The binder, an antibody Fv, covers a largely helical surface of a bacterial exopolyphosphatase, where charged side chains and short loops surround a few hydrophobic residues. All structures and binding outcomes here are computed from models, not measured.

Target: MGDKRMEGVFRLMRRYDGEEAHSRHVCKLALELFDQLQALHGLSALERQWLEAAALLHDIGWSQAGQAHHKASLRLILHERLPGWSDEEALIIANIARYHRKSAPRSKHRHFARLSSKRRESVICLAALLRLADGLDRLHDGRVKRITCTPANAHVRIRLAAGRDPSPALAGLEKKKELFEEHYQRKLVLDAAPA

Starting design: VH: DVQLVESGGGLVQPGGSRKLSCSASGFTLGGYNMHWVRQAPEKGLEWVAYIRVIDSEKYYADTVKGRFTISRDDPKNTLFLQMTSLRSEDTAMYYCVRLEPFPLRGGIGFWGQGTTLTVSS VL: DIVMTQATSSVPVTPGESVSISCRSSKSVLYKDVFNFLYWFLQRPGQSPQLLIYRAEDRQSGVPDRFSGSGSGTAFTLTISRLEAEDVGVYYCMQTNKVPYTFGAGTKLELK

A model of the two together, with the target as the first chain:
């Protein structure tokens, strides 16, 4: 079952992640984005699992001294060899986690360069969603409870259901939207509503 | 199924005007980057113009800039090419093309059957 | 403008053989250092062009796997393994990295 592959992901997260609640919340928001934007990306349940795994693991690199955490997360995922995931799948998950922040993926980045053109597209599309989700929980306090996405021809309208002032989440989303807008070919239009 | 059907070609005198249409079915045209490409008799393909989905910006080949205008009517799901100051070198088969470098929206490239414009005295 | 060059204008072919068609660009077609925005089209006699390959190496849905694309930056190759009679026509490369978008002049495959 898919559950056995995910058990290894949860074990790795628990071993290294000091902010498990944040990583689980980011995962929840990322999967909400994935599911509601299905008409735009058309990706399968397999890509959804890659996003789920990468979201749960995106911050494990904070356990590693002297390294940028997103790059360290990539190295940990590749080193730990997740049971039940192929070498290609682990590489994909590691890249999604690596690109949750900072520079966009580039062909000269060593581990990204190992991917085919189709897999580079998968990584970019999924990392774009992870970046938005991570930005929504930038204060690590779970304030955004739910997301509603309404896609259109030229934009995606995102409405937040937040338990308190959504301004930090909106600011986080604004800082993280470029990869999404470029690769989904849509502008993000942001609305907020009190919970 | 995705389908693109061009119309509005025919014979036009030099200096004249003509508006080409492309009716789309099987997808919402306004959600995609849409192009016009032409092929002069016994010649290769020449990109003419496109309208970009994200901001509706319009881009043209230098050979048609200032004379041709690409536009679309989203309610009618139709792409247009308004042509003015036509010259004999504008004689070609004109194709409506949906071309996507990013496959997120389904199929990547589709061509219509074309409509022939002849600019002659 | 990015000039697309297909040095060979015509290639006589026999069904069953492997054939390669080259395309060079005057500037890189590598979009944002990630994807080569390079297409291959086939125009069979009397027909509209059809897309075979996008992003230099990705096959359009429904295109047989005997068609493969390779290359990066400024040099690209379309390879047809075990060529079939229906594969004759004119092959065009095209870039969409920078406006104006541009095609190569075409390479015609003809049966011997």
């Amino acid at each position: 079952m898919g559950d056995k592959r995910m058990e290894g992901v949860f074990r790795l997260m628990r071993r290294y992640d000091g902010e498990e609640a944040h990583s689980r919340h980011v995962c929840k928001l990322a999967l909400e984005l994935f599911d509601q934007l299905q008409a735009l990306h058309g990706l399968s349940a397999l890509e959804r699992q890659w996003l789920e795994a990468a979201a749960l693991l995106h911050d494990i690199g904070w356990s590693q001294a002297g390294q940028a955490h997103h790059k360290a997360s990539l190295r940990l995922i590749l080193h730990e060899r997740l049971p039940g995931w192929s070498d290609e799948e682990a590489l994909i998950i590691a890249n999604i986690a690596r690109y949750h922040r900072k520079s966009a993926p580039r062909s000269k980045h060593r581990h990204f360069a190992r991917l085919s053109s189709k897999r580079r597209e998968s990584v970019i599309c999924l990392a774009a969603l992870l970046r938005l989700a991570d930005g929504l929980d930038r204060l690590h306090d779970g304030r955004v409870k739910r997301i509603t996405c309404t896609p259109a021809n030229a934009h995606v309208r995102i409405r937040l259901a937040a338990g308190r002032d959504p301004s930090p989440a909106l600011a986080g989303l604004e800082k993280k939207k470029e990869l999404f807008e470029e690769h989904y070919q849509r502008k993000l239009v942001l609305d907020a509503a009190p919970a | 199924d995705v389908q693109l059907v061009e119309s509005g070609g025919g014979l036009v005198q030099p200096g004249g005007s003509r508006k080409l249409s492309c009716s789309a079915s099987g997808f919402t045209l306004g959600g995609y980057n849409m192009h016009w490409v032409r092929q002069a008799p016994e010649k290769g393909l020449e990109w003419v113009a496109y309208i970009r989905v994200i901001d509706s910006e319009k881009y043209y080949a230098d050979t048609v800039k200032g004379r041709f205008t690409i536009s679309r009517d989203d309610p009618k799901n139709t792409l247009f090419l308004q042509m003015t100051s036509l010259r004999s070198e504008d004689t070609a088969m004109y194709y409506c093309v949906r071309l996507e470098p990013f496959p997120l929206r389904g199929g990547i490239g589709f061509w219509g059957q074309g409509t022939t414009l002849t600019v002659s005295s | 403008d990015i000039v697309m060059t297909q040095a060979t204008s015509s290639v006589p072919v026999t069904p069953g053989e492997s054939v390669s068609i080259s395309c060079r660009s005057s500037k890189s077609v590598l979009y944002k250092d990630v994807f080569n925005f390079l297409y291959w089209f086939l125009q069979r006699p009397g027909q509209s062009p059809q897309l075979l390959i996008y992003r230099a190496e990705d096959r359009q849905s429904g295109v047989p796997d005997r068609f493969s694309g390779s290359g990066s930056g400024t040099a690209f190759t379309l390879t047809i393994s075990r060529l079939e009679a229906e594969d004759v026509g004119v092959y065009y490369c095209m870039q969409t990295n920078k406006v104006p978008y541009t095609f190569g002049a075409g390479t015609k495959l003809e049966l011997k």

Binder residues are marked VH or VL and numbered sequentially along each chain; unmarked residues are the target's. Each step is compared with the reference, the best design so far.

## Step 1: CDR-H3 and CDR-L1

For VH G106W + VL V34I, the predicted change in binding is an increase. VH Gly106 has no stable contact, whereas tryptophan hydrogen-bonds to the backbone of Ala39 and Leu40 and lies against Gly42. VL Ile34 keeps valine's contacts with Phe112 and Arg120 and also reaches Ile124, while VH Ile54 picks up Glu181. Either larger side chain may help by covering more surface. This becomes the reference.

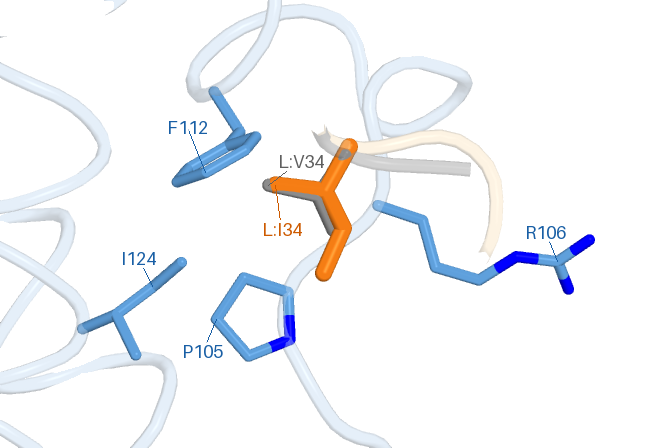
VL V34I near Pro105, Arg106, Phe112 and Ile124, with the old side chain gray, the new one orange and target residues blue. Here and below, any dashes link polar atoms that lie close in one sampled model; the text goes by what most predictions agree on, which may be fewer bonds.

## Step 2: CDR-L1 and CDR-L2

Following VL Y31R + VL R55A, predicted binding is sharply reduced. In the reference, VL Tyr31 hydrogen-bonds to Glu182, and VL Arg55 bonds to Ser117 and forms a salt bridge with Glu121. Alanine can do neither of that arginine's jobs, but the variant cannot be placed reliably, so its contacts are unknown. The reference stands.

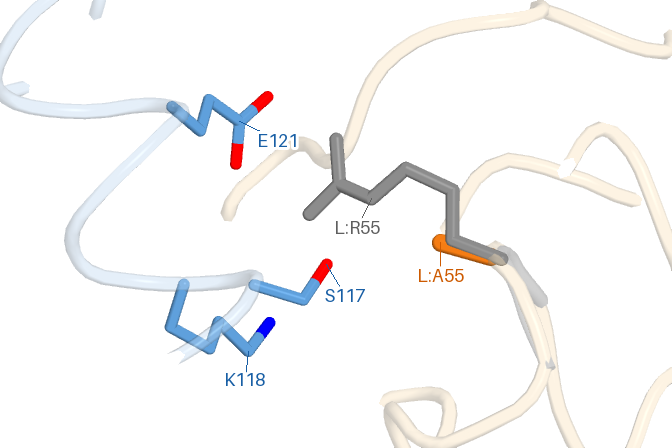
VL R55A near Ser117, Lys118 and Glu121, with the variant laid onto the earlier design's pose.

## Step 3: CDR-H3 and CDR-L2

Carrying VH P103N + VL E57Q, the binder is predicted to bind less well. VH Asn103 makes a backbone hydrogen bond to Glu121, which proline only grazes, but VH Leu104 loses its own bond there and VH Phe102 leaves Glu182. VL Gln57 still touches Ser117 without glutamate's hydrogen bond to its backbone, perhaps because an amide is a weaker acceptor. Neither edit is kept.

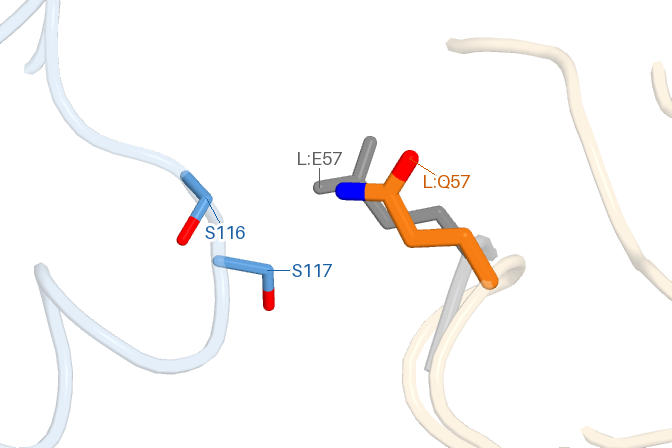
VL E57Q beside Ser116 and Ser117.

## Step 4: CDR-H3

Set against the reference, VH W106Q + VH G107R is superior in modelled binding. VH Gln106 gives up tryptophan's hydrogen bonds and only brushes Ala39 and Leu40. VH Arg107, like the glycine before it, makes no lasting contact, and VH Ile54 loses Glu181.

The gain appears next door, where VH Arg105 now forms salt bridges with Glu47 and Glu121 and a hydrogen bond to Ser122. The pair may reshape the loop so that this arginine reaches the acidic residues. Both edits carry forward.

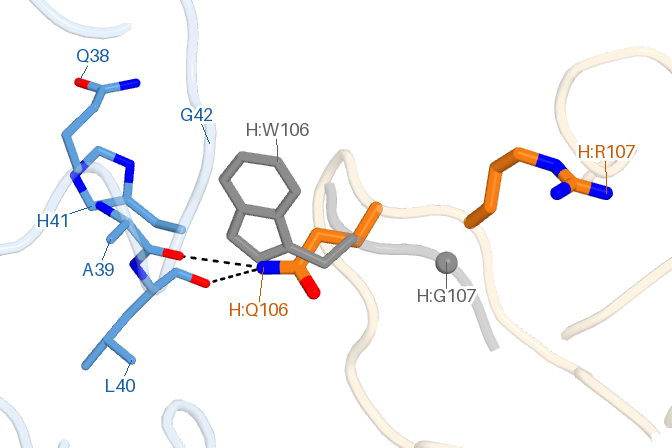
VH W106Q + VH G107R near Gln38, Ala39, Leu40, His41 and Gly42.

## Step 5: CDR-H2 and CDR-L2

The edits are VH V53E + VL R55I, and the predicted outcome is a steep decline. VH Val53 only skims Asn153, Ala154 and Gln185, while isoleucine cannot supply the bonds of VL Arg55 to Ser117 and Glu121. No dependable pose emerges. Both variants lacking this arginine fare badly, which suggests it matters, though each has a second edit. The reference stays.

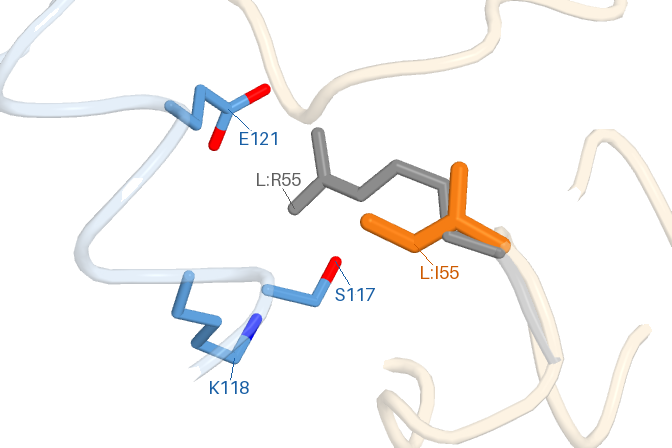
VL R55I near Ser117, Lys118 and Glu121, with the variant laid onto the earlier design's pose.

## Step 6: CDR-H3 and CDR-L1

For VH L104I + VL D33G, the model predicts impaired binding. VH Leu104 rests on Glu121 and Cys125; isoleucine, which branches closer to the backbone, keeps only Cys125. VL Gly33 preserves the backbone bonds to Ser107 but lacks aspartate's salt bridge with Arg106. VH Arg105 also loses Ser122. Any of these losses could contribute, and the edits are dropped.

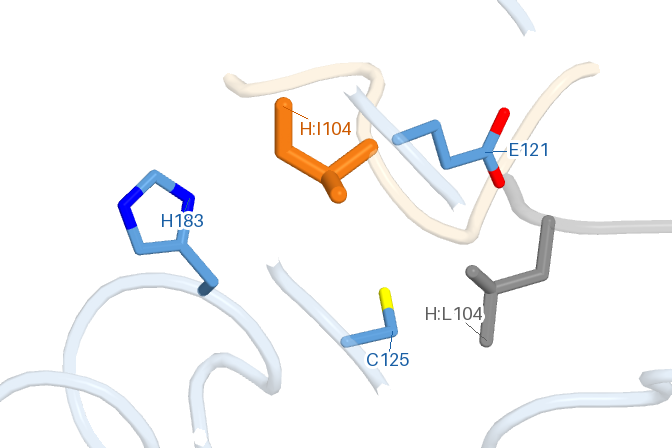
VH L104I near Glu121, Cys125 and His183, with the old binder laid onto the new pose.

## Step 7: CDR-H3 and CDR-L1

With VH Q106G + VL I34V, predicted binding decreases. Both positions revert to their starting residues: VH Gly106 loses the light touch on Ala39 and Leu40, and VL Val34 no longer reaches Ile124. The salt bridge from VH Arg105 to Glu121 also goes, so VH Arg107 alone seems insufficient to hold that arrangement. The reference is unchanged.

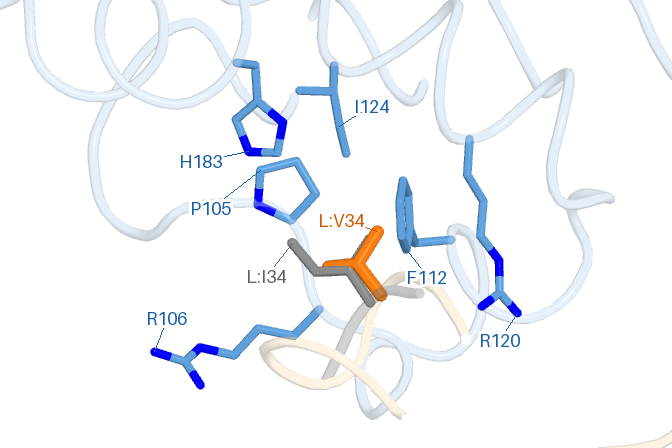
VL I34V among Pro105, Arg106, Phe112, Arg120, Ile124 and His183.

## Step 8: CDR-H2 and CDR-H3

After VH I54K + VH L104I, modelled binding is greatly reduced. VH Ile54 lies against Gln185, Arg186 and Lys187, whereas lysine makes only glancing contacts, possibly repelled by the two basic residues. VH Ile104 trades Glu121 and Cys125 for His41, and VH Arg105 again loses Ser122. The drop exceeds that of step 6, which casts suspicion on the lysine without isolating it. Both edits are discarded.

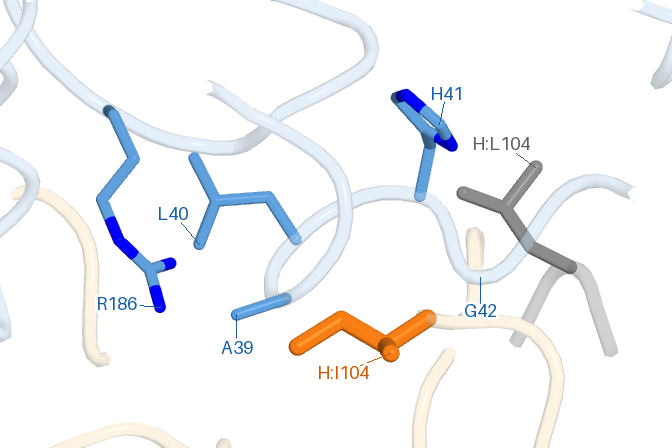
VH L104I near Ala39, Leu40, His41, Gly42 and Arg186, with the old binder laid onto the new pose.

## Step 9: CDR-H1 and CDR-L2

With VH G30W + VL D58W, the binder's predicted binding is severely impaired. VH Gly30 sits just within reach of Asn153, and VL Asp58 hydrogen-bonds to Ser117. Tryptophan may be too bulky at either site, but the variant's placement is too uncertain to tell. The reference holds.

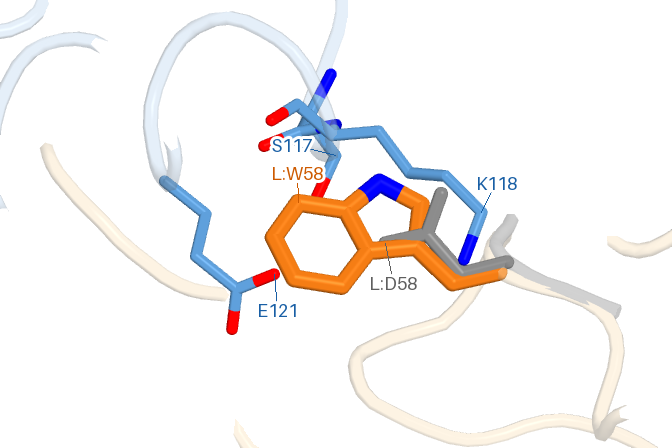
VL D58W near Ser117, Lys118 and Glu121, with the variant laid onto the earlier design's pose.

## Step 10: CDR-L1

Against the reference, VL Y31V + VL K32H is far inferior in predicted binding. VL Tyr31 and VL Lys32 both hold Glu182, by a hydrogen bond and a salt bridge respectively. Valine has no side-chain donor, and histidine is shorter than lysine and mostly neutral. Losing that grip is a plausible cause, though there is no trustworthy pose to confirm it. Neither edit is retained.

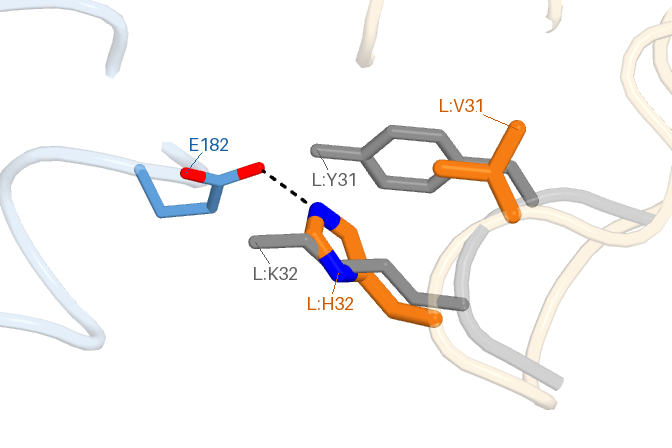
VL Y31V + VL K32H beside Glu182.

## Step 11: CDR-H3 and CDR-L2

The change is VH L104V + VL E57Q, and the computed result is a decline in binding. The shorter VH Val104 touches His41 in place of Glu121 and Cys125. VL Gln57 loses hold of Ser117, as does VL Arg55. Both edits echo earlier losses with a β-branched residue at VH 104 or glutamine at VL 57, and neither is kept.

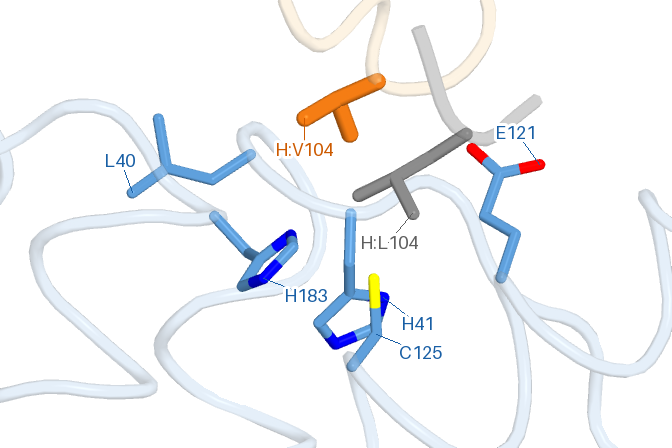
VH L104V among Leu40, His41, Glu121, Cys125 and His183.

## Step 12: CDR-H3

For VH P101R, the model predicts improved binding. VH Pro101 only grazes Gln185, and arginine makes no persistent contact, so the contacts do not explain the gain. Removing proline's backbone constraint may let the loop settle better. This becomes the reference.

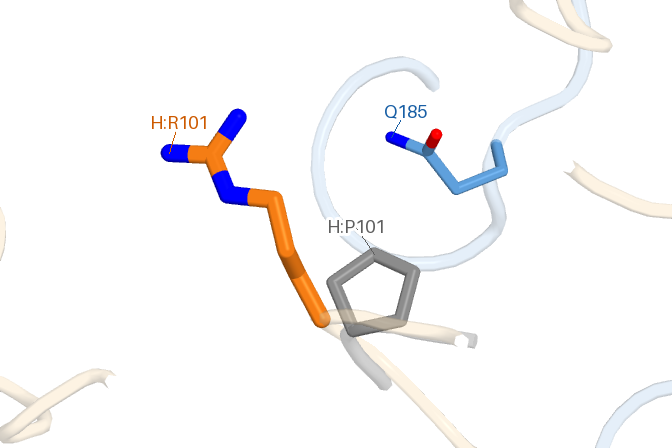
VH P101R near Gln185.

## Step 13: CDR-H2

VH V53T brings essentially no change in predicted binding. Threonine, close to valine in shape, keeps the faint contacts with Asn153 and Ala154 and loses the one with Gln185. This peripheral position appears to tolerate a hydroxyl without gaining from it. The reference keeps valine.

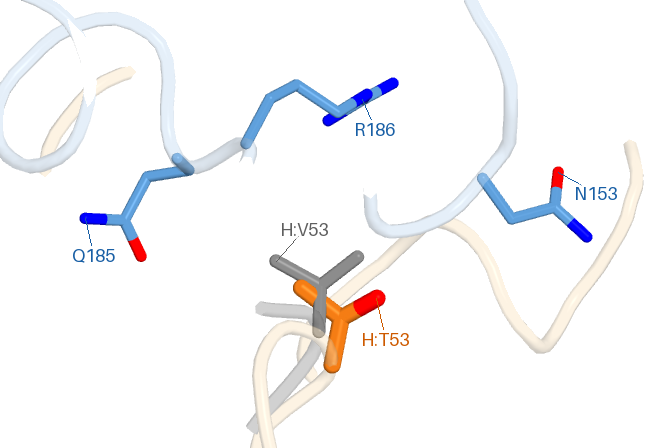
VH V53T near Asn153, Gln185 and Arg186.

## Step 14: CDR-H3 and CDR-L2

Following VH F102W + VL E57D, binding is predicted to be much weaker. VH Trp102 keeps phenylalanine's contacts with His183 and Gln185 and adds Glu182, including a hydrogen bond to its backbone. VL Ile34 also gains Pro105. VL Asp57, one carbon shorter than glutamate, loses the bond to the Ser117 backbone. That loss or strain from the larger ring may be responsible, but the contacts hardly account for so large a drop. The edits are set aside.

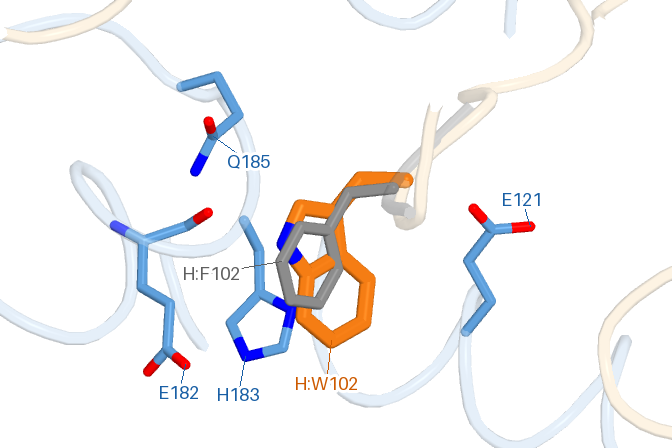
VH F102W near Glu121, Glu182, His183 and Gln185.

## Step 15: CDR-L1

Carrying VL I34T, the binder is about unchanged in predicted binding. Threonine keeps the backbone hydrogen bond to Arg120 and the contact with Ile124 but loses Phe112. Elsewhere, VL Phe35 gains Ser117 and VH Leu104 loses His41. The Phe112 contact therefore looks dispensable in this setting. The reference keeps isoleucine.

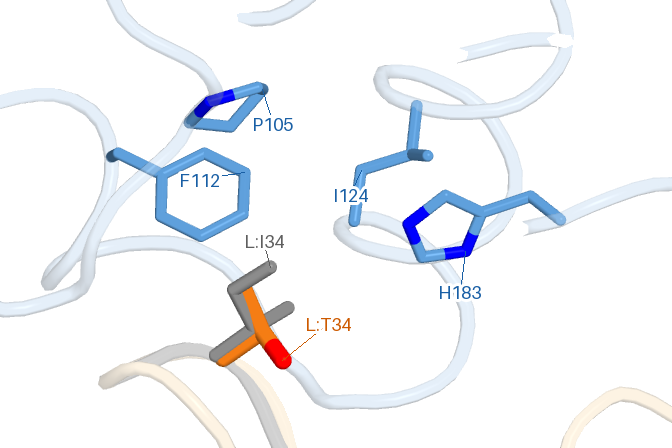
VL I34T among Pro105, Phe112, Ile124 and His183.

## What the target favors

The best design is that of step 12, carrying VH P101R + VH G106Q + VH G107R + VL V34I. It is predicted to bind far better than the start, with a confidently modelled interface.

Final design: VH: DVQLVESGGGLVQPGGSRKLSCSASGFTLGGYNMHWVRQAPEKGLEWVAYIRVIDSEKYYADTVKGRFTISRDDPKNTLFLQMTSLRSEDTAMYYCVRLERFPLRQRIGFWGQGTTLTVSS VL: DIVMTQATSSVPVTPGESVSISCRSSKSVLYKDIFNFLYWFLQRPGQSPQLLIYRAEDRQSGVPDRFSGSGSGTAFTLTISRLEAEDVGVYYCMQTNKVPYTFGAGTKLELK

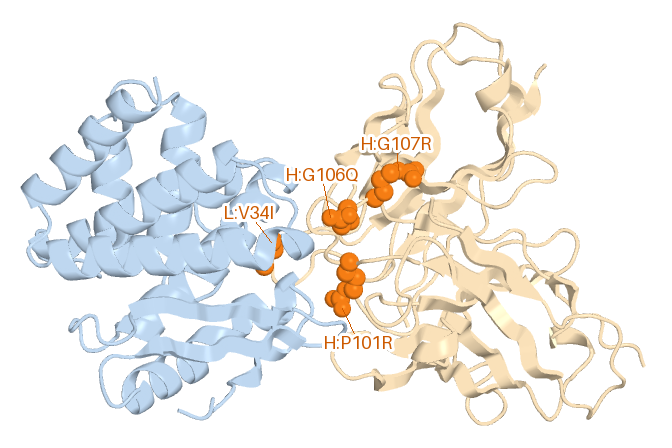
The final complex, with the target pale blue, the binder pale orange and side chains that differ from the start as orange spheres.

The predictions favor matching the target's exposed charges: VL Tyr31 and VL Lys32 at Glu182, VL Arg55 at Glu121, VH Arg105 between Glu47 and Glu121, and VL Asp33 at Arg106. Ser117 suits hydrogen-bonding partners, namely VL Arg55, VL Glu57 and VL Asp58.

They also favor nonpolar packing from VH Leu104 on Leu40, His41 and Tyr184, VH Phe102 on His183 and Gln185, and VH Ile54 along Gln185 to Lys187. VL Phe35 and VL Ile34 cover Ile124, with threonine serving about equally at VL 34. The CDR-H3 residues at VH 101, 106 and 107 seem to help indirectly, with little contact of their own.

The predictions disfavor stripping the partners of Glu182 or Glu121, shortening or neutralizing VL Glu57, β-branching at VH 104, lysine at VH 54, and tryptophan at VH 30, VH 102 or VL 58. These cautions all come from paired edits, so the cost of each alone remains uncertain.